# Reading an antibody interface on a DUF503 domain-containing protein, one substitution at a time

What does the binder cover? It lies along a target strand running from Glu91 to Val99, where acidic residues alternate with greasy ones such as Leu93 and Phe95. Beside the strand are a helix carrying Glu71, Arg78 and Ser82, and a patch holding Leu15, Ser17, Thr54 and Arg55. The target is a DUF503 domain-containing protein from Thermanaerovibrio, and the binder is an antibody Fv.

Target sequence: MTARGWIGYLKVDLLSSSFQTLKDRRSWIRSTLDQARGKFNVSVGDLSPDGAVTRVTLCFALAGSSSSDVEGRLGSLRSLVSRMAEDHGLEVLDFWEEVLCDDDI

Starting binder sequence: VH: EVQLVQSGAEVKKPGSSVKVSCKASGYTFTISTMHWVRQAPGQGLEWIGYIIPLDGDTKYAQKFQGRVTLTSDKSTSTAYMELSSLRSEDTAVYYCARKYKGGMYLDVWGQGTTVTVSS VL: DIQMTQSPSSLSASVGDRVTITCRASEHIHNFLSWYQQKPGKVPKLLIYNADNLAEGVPSRFSGSGSGTDFTLTISSLQPEDVATYYCQHLQWSQSTFGQGTRLEIK

In silico complex, binder last:
Amino acid sequence: MTARGWIGYLKVDLLSSSFQTLKDRRSWIRSTLDQARGKFNVSVGDLSPDGAVTRVTLCFALAGSSSSDVEGRLGSLRSLVSRMAEDHGLEVLDFWEEVLCDDDI
Amino acid sequence: EVQLVQSGAEVKKPGSSVKVSCKASGYTFTISTMHWVRQAPGQGLEWIGYIIPLDGDTKYAQKFQGRVTLTSDKSTSTAYMELSSLRSEDTAVYYCARKYKGGMYLDVWGQGTTVTVSS
Amino acid sequence: DIQMTQSPSSLSASVGDRVTITCRASEHIHNFLSWYQQKPGKVPKLLIYNADNLAEGVPSRFSGSGSGTDFTLTISSLQPEDVATYYCQHLQWSQSTFGQGTRLEIK
Repeated sequence: MTARGWIGYLKVDLLSSSFQTLKDRRSWIRSTLDQARGKFNVSVGDLSPDGAVTRVTLCFALAGSSSSDVEGRLGSLRSLVSRMAEDHGLEVLDFWEEVLCDDDI
Repeated sequence: EVQLVQSGAEVKKPGSSVKVSCKASGYTFTISTMHWVRQAPGQGLEWIGYIIPLDGDTKYAQKFQGRVTLTSDKSTSTAYMELSSLRSEDTAVYYCARKYKGGMYLDVWGQGTTVTVSS
Repeated sequence: DIQMTQSPSSLSASVGDRVTITCRASEHIHNFLSWYQQKPGKVPKLLIYNADNLAEGVPSRFSGSGSGTDFTLTISSLQPEDVATYYCQHLQWSQSTFGQGTRLEIK
């Protein structure tokens, strides 16, 4: 029997009418990504479109030792993103989530 | 209090179009996604699509692609659904429903608009 | 597209009974599932979100469980006012699908 690794991926699309500048958007994104890294030890990415203060797209990746561990951490990560969004008047437009075993890659 | 108030019942002939309105109050209309769902008599709920009022972006269920148009008016906080080339099977109650801003579910529903298509 | 299959299509139960309704997704949807209640002649109302979270104002006799493809709505002790049709819904990937509904009646 070979030990199995698990990979989790989360992409989130958000909508905002509350950012006045791209600097405001960047600040929120950095804070959110920093909290995600600190709390969940995840890799993070900012995929937000250039020049659009109204749209934010973030992605996250993590590794775990079981599917249930990965699913649980992804769930907690979604909750963090939703709270950070709510605190600044953003709407979560969509989540895209995937959990894979390393045999499936 | 969050409310969605829809326009009144419509009776239409086959081949015509109908436009249903949904006036929102009690929340920030522009950033919240508005969904449309219908229910034929004695049948279940069927998703039609959504609009993002802030920028006008829409998505439609494949079944309705080409016949449905979702629009909104930010100044009146009103969303609209127009369905064209009506057929008898389009007879249904049409609902607007707000997606909760922090989640992937519909937390507030309008009262429904009955659309009857008959010759 | 993801299909949501509910069972049973209808059921009758007595006041005080434990009632269980299931919903199966054709693909893994994690916990992106909600439950709605539609009483006769009324509009749908959110009961459960994220598979197991009770919506505000919903009686504690309602609960949800499951993840992945198999989900359950439970009413621990059926009350007369629970006569309704219940729907599960998946909303994700810029699309949505409802289950076909489960009609619940009191004997």

Binder residues carry the prefix H: (heavy chain) or L: (light chain); target residues have none. Numbering simply counts along each chain. The structures are computed models, and computation, not experiment, judged whether each mutant gains, loses or keeps binding. Each mutant is compared with the baseline, the best design so far.

## 1. H:Lys101 to Pro

What happens when a long, charged side chain in CDR-H3 gives way to a compact ring? H:Lys101 lies against Glu91, and its backbone hydrogen-bonds with the backbone of Val92.

Predicted binding is about level, so the baseline stays as it was. H:Pro101 keeps the backbone pairing with Val92 but loses the contact with Glu91. That side-chain contact may contribute little here.

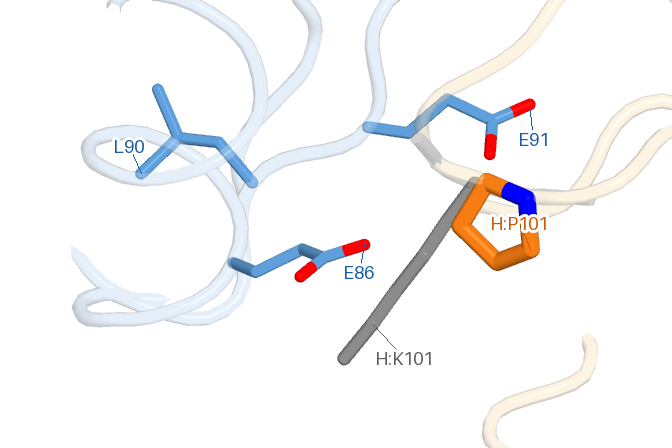
Close-up of H:Lys101 to Pro near target Glu86, Leu90 and Glu91, with the old side chain gray, the new one orange and the target's residues blue. Only one of the repeated predictions is pictured each time, with dashes for its possible hydrogen bonds; only those that persist from model to model count as bonds in the text.

## 2. H:Met104 to Gln

Can a polar side chain of similar length stand in for methionine? H:Met104, also in CDR-H3, rests on Leu93, Asp94 and Phe95.

This mutant matches the baseline in silico and is not carried forward. H:Gln104 makes only slight contact with the strand, and H:Thr33 loses its hydrogen bonds to Glu91. Meanwhile L:Trp93 gains contacts with Lys11, Asp13 and Asp94, which may offset those losses.

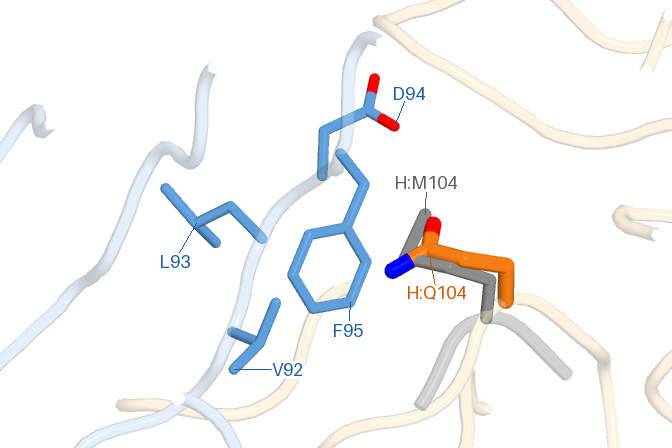
Close-up of H:Met104 to Gln, with target Val92, Leu93, Asp94 and Phe95.

## 3. H:Gly102 to Thr

What does a side chain add where there was none? H:Gly102 sits in CDR-H3 beside the target helix, and its backbone hydrogen-bonds to Ser82.

The mutant outperforms the baseline in silico and becomes the new baseline. H:Thr102 keeps the backbone bond to Ser82, adds a hydrogen bond to Glu86, and touches Ser82, Ala85, Glu86 and Val92. A small side chain with both a polar and a nonpolar part probably suits this mixed surface.

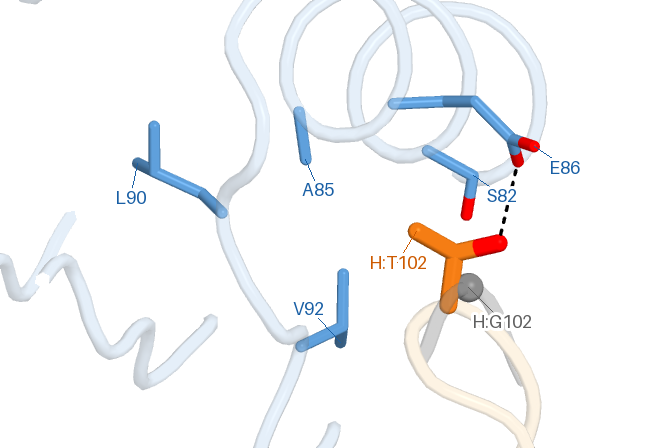
Close-up of H:Gly102 to Thr, with target Ser82, Ala85, Glu86, Leu90 and Val92.

## 4. H:Asp55 to Arg

How much does the sign of the charge matter in CDR-H2? H:Asp55 forms a salt bridge with the target's Arg55, as does its neighbor H:Asp57. The substitution turns the negative charge positive.

Predicted binding is far weaker, and the baseline is kept. H:Arg55 now sits close to a residue of the same charge, and the likely reason is repulsion where there had been attraction. Nearby, H:Ile52 and H:Leu54 also lose some of their packing.

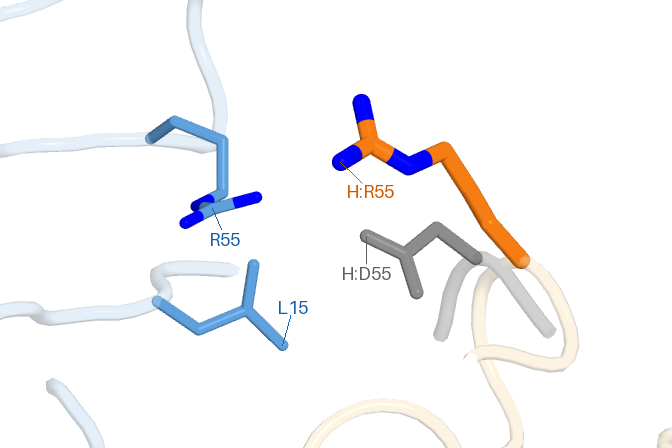
Close-up of H:Asp55 to Arg, with target Leu15 and Arg55.

## 5. H:Lys101 to Pro, now beside H:Thr102

Does the substitution from the first mutant behave the same way in the new baseline? Here H:Lys101 touches Leu90 as well as Glu91, and still pairs through its backbone with Val92.

This time computed binding goes up, and the mutant becomes the baseline. H:Pro101 again keeps only the backbone pairing, while H:Lys99 gains contact with Glu91. Some contacts elsewhere disappear, so the tally alone does not explain the gain. Proline's stiffness may help only once H:Thr102 is in place.

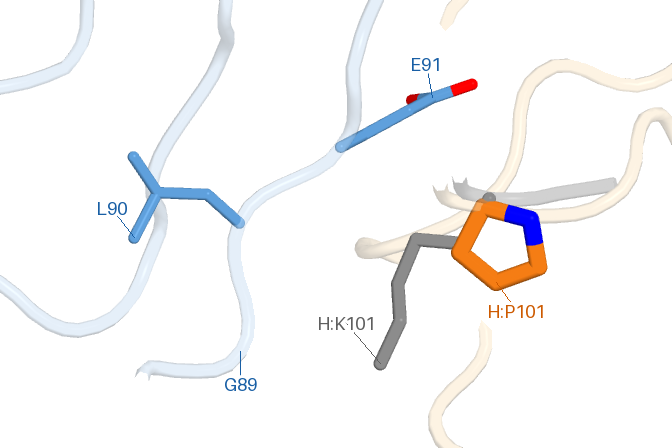
Close-up of H:Lys101 to Pro in the H:Thr102 background, with target Gly89, Leu90 and Glu91.

## 6. H:Met104 to Trp

If methionine lies on a greasy stretch of strand, what does a much larger aromatic side chain do there? H:Met104 still covers Leu93, Asp94 and Phe95.

The mutant is predicted to bind far worse, and the baseline does not change. The model gives no trustworthy placement for the mutant, so there are no new contacts to interpret. Tryptophan may simply be too big for the space, but that is a guess from size alone.

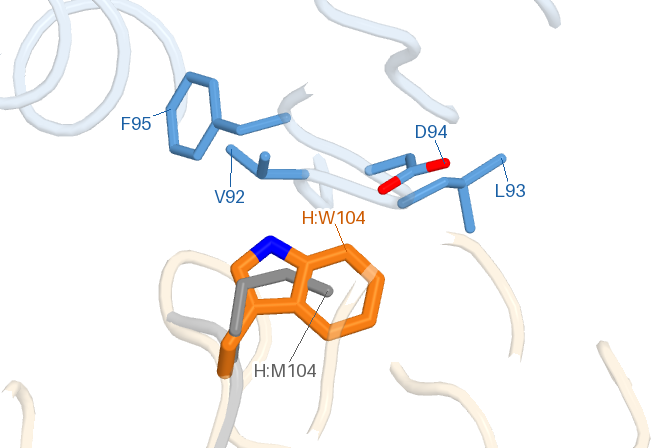
Close-up of H:Met104 to Trp, with target Val92, Leu93, Asp94 and Phe95.

## 7. H:Ile31 to Ser

Does the tip of CDR-H1 need a greasy side chain? In this baseline H:Ile31 makes only glancing contact with Ser17, Gly89 and Glu91.

Computed binding holds steady, and the baseline remains. H:Ser31 grazes Glu91 alone, and L:His30 loses a hydrogen bond to Glu97. Since the isoleucine was making little contact, there was probably little to lose.

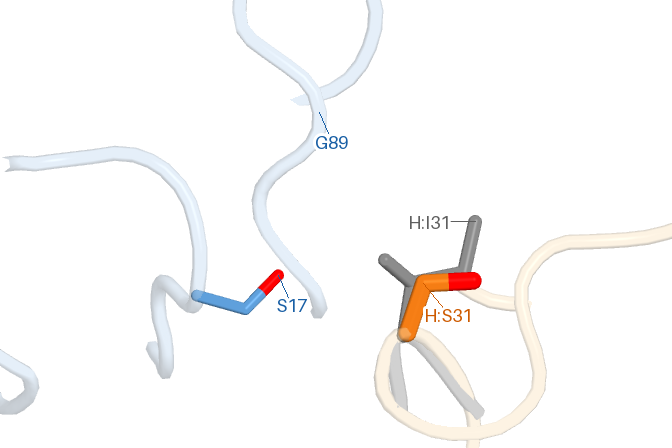
Close-up of H:Ile31 to Ser, with target Ser17 and Gly89.

## 8. L:Phe32 to Gln

On the light chain, can an uncharged polar side chain replace an aromatic one? L:Phe32, in CDR-L1, packs against Arg78 and Phe95.

The mutant underperforms in silico, so the baseline stands. L:Gln32 has only faint contact with the same two residues. H:Met104 and L:Gln92 also lose contacts with Phe95, and L:Trp93 comes away from Trp96. The likely reason is the loss of a broad nonpolar surface against Phe95.

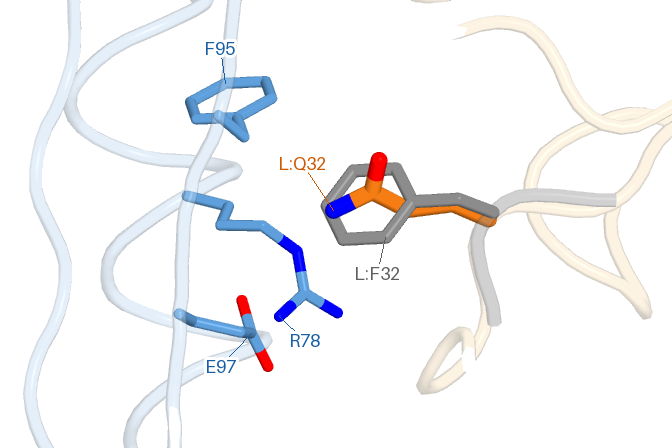
Close-up of L:Phe32 to Gln, with target Arg78, Phe95 and Glu97.

## 9. H:Thr33 to Leu

What if a small polar residue facing an acid becomes a larger greasy one? H:Thr33, in CDR-H1, hydrogen-bonds to Glu91 through both its backbone and its side chain.

Predicted binding is much weaker, and the baseline is retained. H:Leu33 keeps the backbone bond and packs on Glu91 and Leu93, but its side chain cannot form a hydrogen bond. Putting a nonpolar group against a charged glutamate is the probable cost.

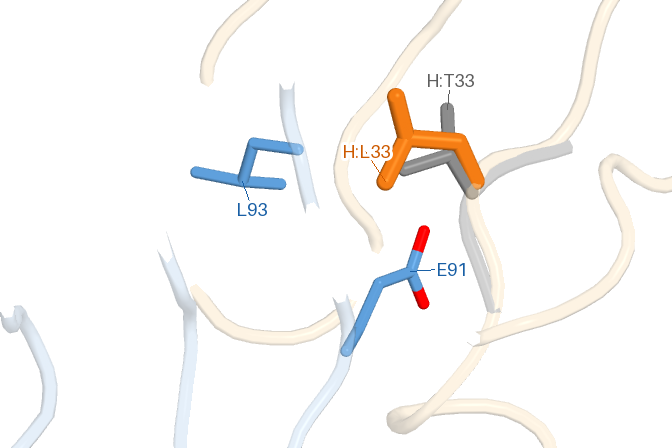
Close-up of H:Thr33 to Leu, with target Glu91 and Leu93.

## 10. H:Leu54 to Gly

How much does a greasy side chain in CDR-H2 contribute? H:Leu54 packs on Leu15, Ser17 and Thr54, and glycine removes its side chain entirely.

The prediction barely distinguishes this mutant from the baseline, which is left as it is. H:Gly54 keeps only a slight touch on Leu15. The lost packing therefore seems to be worth little, perhaps because two of its three partners are small polar residues.

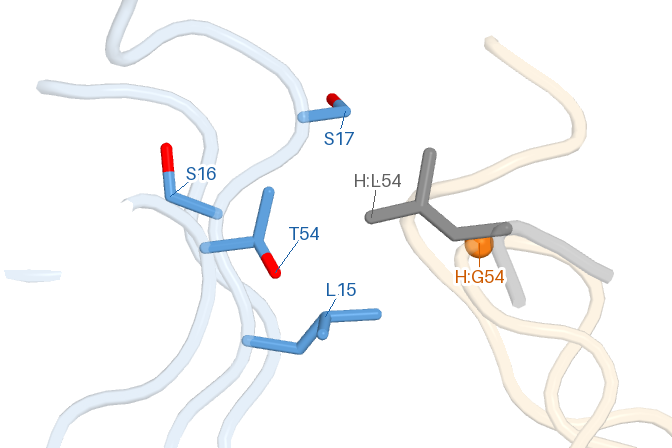
Close-up of H:Leu54 to Gly, with target Leu15, Ser16, Ser17 and Thr54.

## 11. H:Ile52 to Leu

Are two greasy side chains of equal size interchangeable? H:Ile52, in CDR-H2, packs on Leu93, and leucine differs from it only in where it branches.

The mutant is predicted to impair binding severely, and the baseline holds. H:Leu52 actually touches both Leu15 and Leu93, yet H:Thr33 loses its two hydrogen bonds to Glu91. The change of shape may disturb the neighboring loop, though the contacts do not fully account for so large a drop.

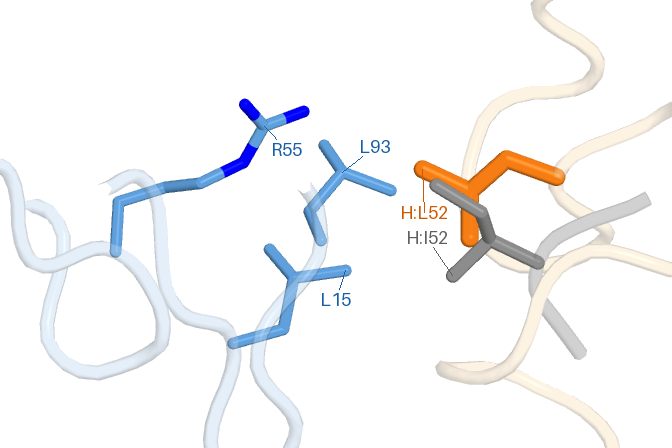
Close-up of H:Ile52 to Leu, with target Leu15, Arg55 and Leu93.

## 12. L:Phe32 to Lys

Glutamine has been tried at this position, so what of a positive charge facing an acidic strand? L:Phe32 packs on Arg78 and Phe95 in the baseline.

Computed binding goes down sharply, and the baseline stays. L:Lys32 does form a salt bridge with Asp94 and a hydrogen bond to the backbone of Phe95. Even so, those gains do not seem to make up for the missing aromatic surface, which glutamine lacks too. H:Thr102 also loses its contacts with Ser82.

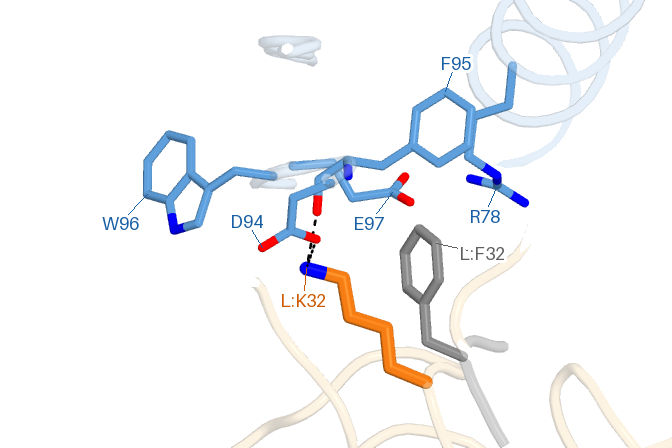
Close-up of L:Phe32 to Lys, with target Arg78, Asp94, Phe95, Trp96 and Glu97.

## 13. H:Lys99 to Arg

If the charge stays the same, does the side chain carrying it matter? H:Lys99, in CDR-H3, forms a salt bridge with Glu91, packs against it, and hydrogen-bonds to the backbone of Val92.

The mutant is predicted to bind far worse and is not adopted. H:Arg99 keeps the salt bridge and the bond to Val92, but H:Asp55 and H:Asp57 both lose their salt bridges with Arg55. The bulkier arginine may push the surrounding loops out of place.

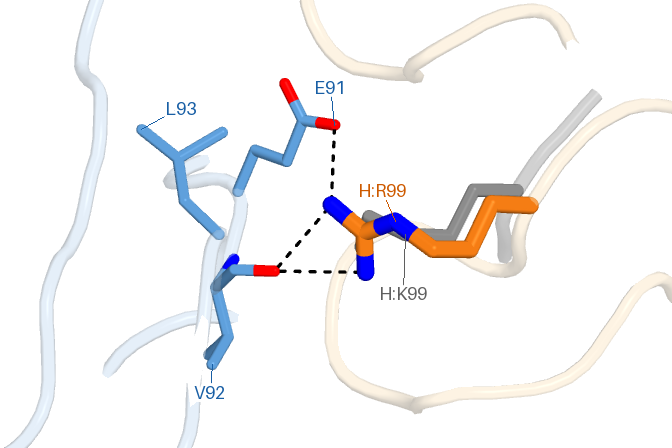
Close-up of H:Lys99 to Arg, with target Glu91, Val92 and Leu93.

## 14. L:Gln92 to Arg

Would a longer, positively charged side chain suit CDR-L3? L:Gln92 packs on Phe95 and hydrogen-bonds to its backbone.

Predicted binding is weaker, and the baseline is unchanged. L:Arg92 loses both interactions and only skims Asp94 and Trp96, with no salt bridge to repay the change. Its size and charge probably fit poorly beside Phe95.

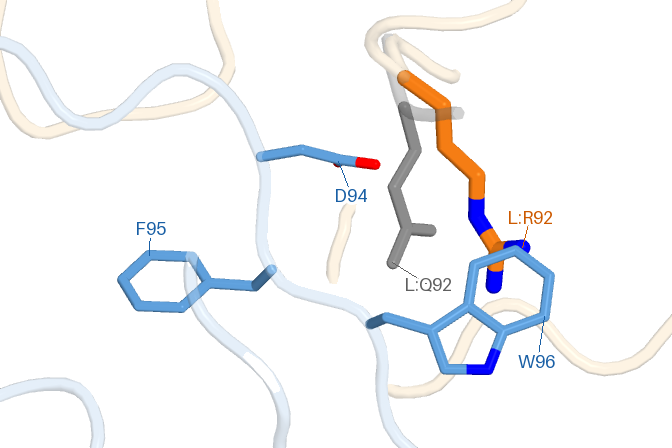
Close-up of L:Gln92 to Arg, with target Asp94, Phe95 and Trp96.

## 15. H:Ser32 to Gly

What if a CDR-H1 residue loses its side chain? H:Ser32 has only a marginal contact with Glu91 in the current baseline.

This mutant is predicted to improve binding, and it becomes the baseline. H:Gly32 makes a backbone hydrogen bond to Glu91, and its neighbor H:Ile31 now packs on Leu15, Ser16 and Ser17. Glycine's small size and flexibility may let the loop settle closer to the target.

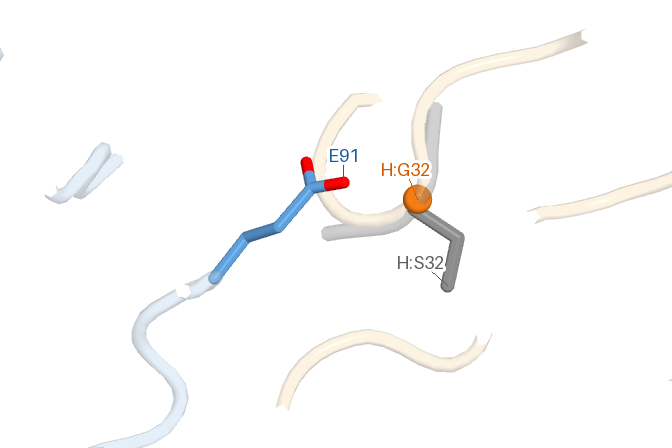
Close-up of H:Ser32 to Gly, with target Glu91.

## 16. H:Asp57 to Thr

Does the target's Arg55 need both of its acidic partners? H:Asp57 shares that arginine with H:Asp55, each forming a salt bridge, and threonine carries no charge.

Predicted binding is essentially unaltered, so the baseline stays. H:Thr57 just brushes Arg55, and L:His30 loses hydrogen bonds to Glu71 and Glu97. The remaining salt bridge from H:Asp55 may be enough to satisfy the arginine.

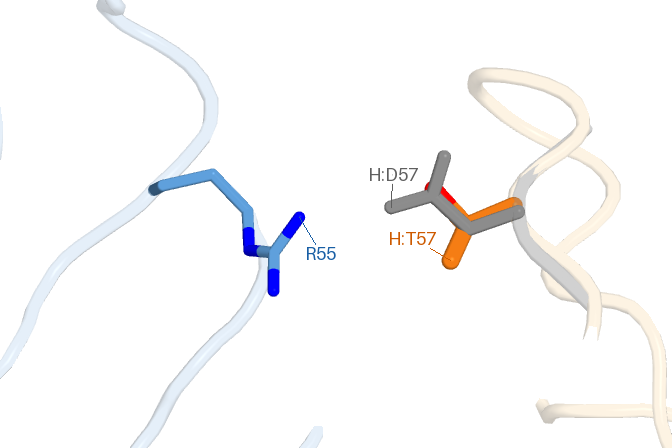
Close-up of H:Asp57 to Thr, with target Arg55.

## 17. L:Gln92 to Pro

Arginine has been tried here, so how does a compact, uncharged ring compare? L:Gln92 still packs on Phe95 and hydrogen-bonds to its backbone.

The mutant performs on a par with the baseline in silico and does not replace it. L:Pro92 loses the hydrogen bond and only lightly touches Asp94 and Phe95, while L:His30 gains contacts with Glu71 and Val99. Losing glutamine's interactions therefore seems tolerable when nothing long and charged takes its place.

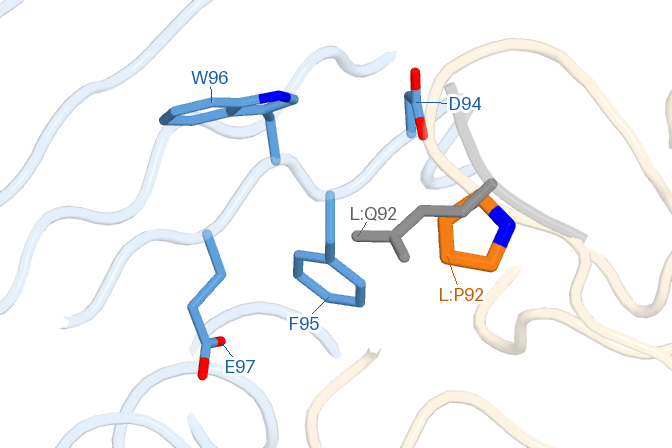
Close-up of L:Gln92 to Pro, with target Asp94, Phe95, Trp96 and Glu97.

## What does the best design look like?

The best design overall is the mutant that brought in H:Gly32. It combines three substitutions: H:Ser32 to Gly, H:Lys101 to Pro and H:Gly102 to Thr. It is predicted to bind far better than the starting design.

Final binder sequence: VH: EVQLVQSGAEVKKPGSSVKVSCKASGYTFTIGTMHWVRQAPGQGLEWIGYIIPLDGDTKYAQKFQGRVTLTSDKSTSTAYMELSSLRSEDTAVYYCARKYPTGMYLDVWGQGTTVTVSS VL: DIQMTQSPSSLSASVGDRVTITCRASEHIHNFLSWYQQKPGKVPKLLIYNADNLAEGVPSRFSGSGSGTDFTLTISSLQPEDVATYYCQHLQWSQSTFGQGTRLEIK

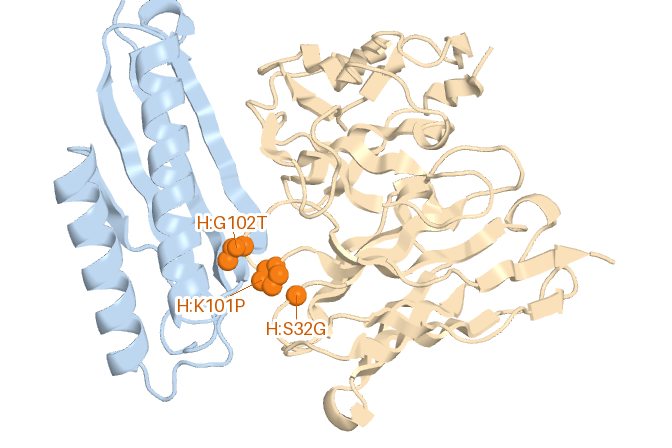
The whole final complex, with the target pale blue, the binder pale orange and the side chains that differ from the start shown as orange spheres.

## What does this target want from a binder?

Along the strand, the predictions favor matching each residue's character. Near Glu91, they favor lysine at H:99 and threonine at H:33; arginine and leucine, respectively, cost a great deal. Near Phe95, they favor an aromatic side chain at L:32, since both polar replacements are worse, even the one that gains a salt bridge. Isoleucine at H:52 is preferred to leucine, for reasons the contacts leave unclear. At H:104, methionine and glutamine score alike, while tryptophan is strongly disfavored.

Beside the helix, threonine at H:102 is favored over glycine. Proline at H:101 helps only in the mutant that already has H:Thr102; without it, the effect is neutral. In CDR-H1, glycine at H:32 is favored.

Facing Arg55, a negative charge at H:55 is favored and a positive one should be avoided, while H:57 can lose its charge. H:54 also tolerates change, as did H:31 when tested, though that was before H:Gly32 brought it into closer contact. L:92 accepts proline but not arginine. In short, the predictions favor small, well-matched side chains, and warn against added bulk or a positive charge where the target offers no good partner.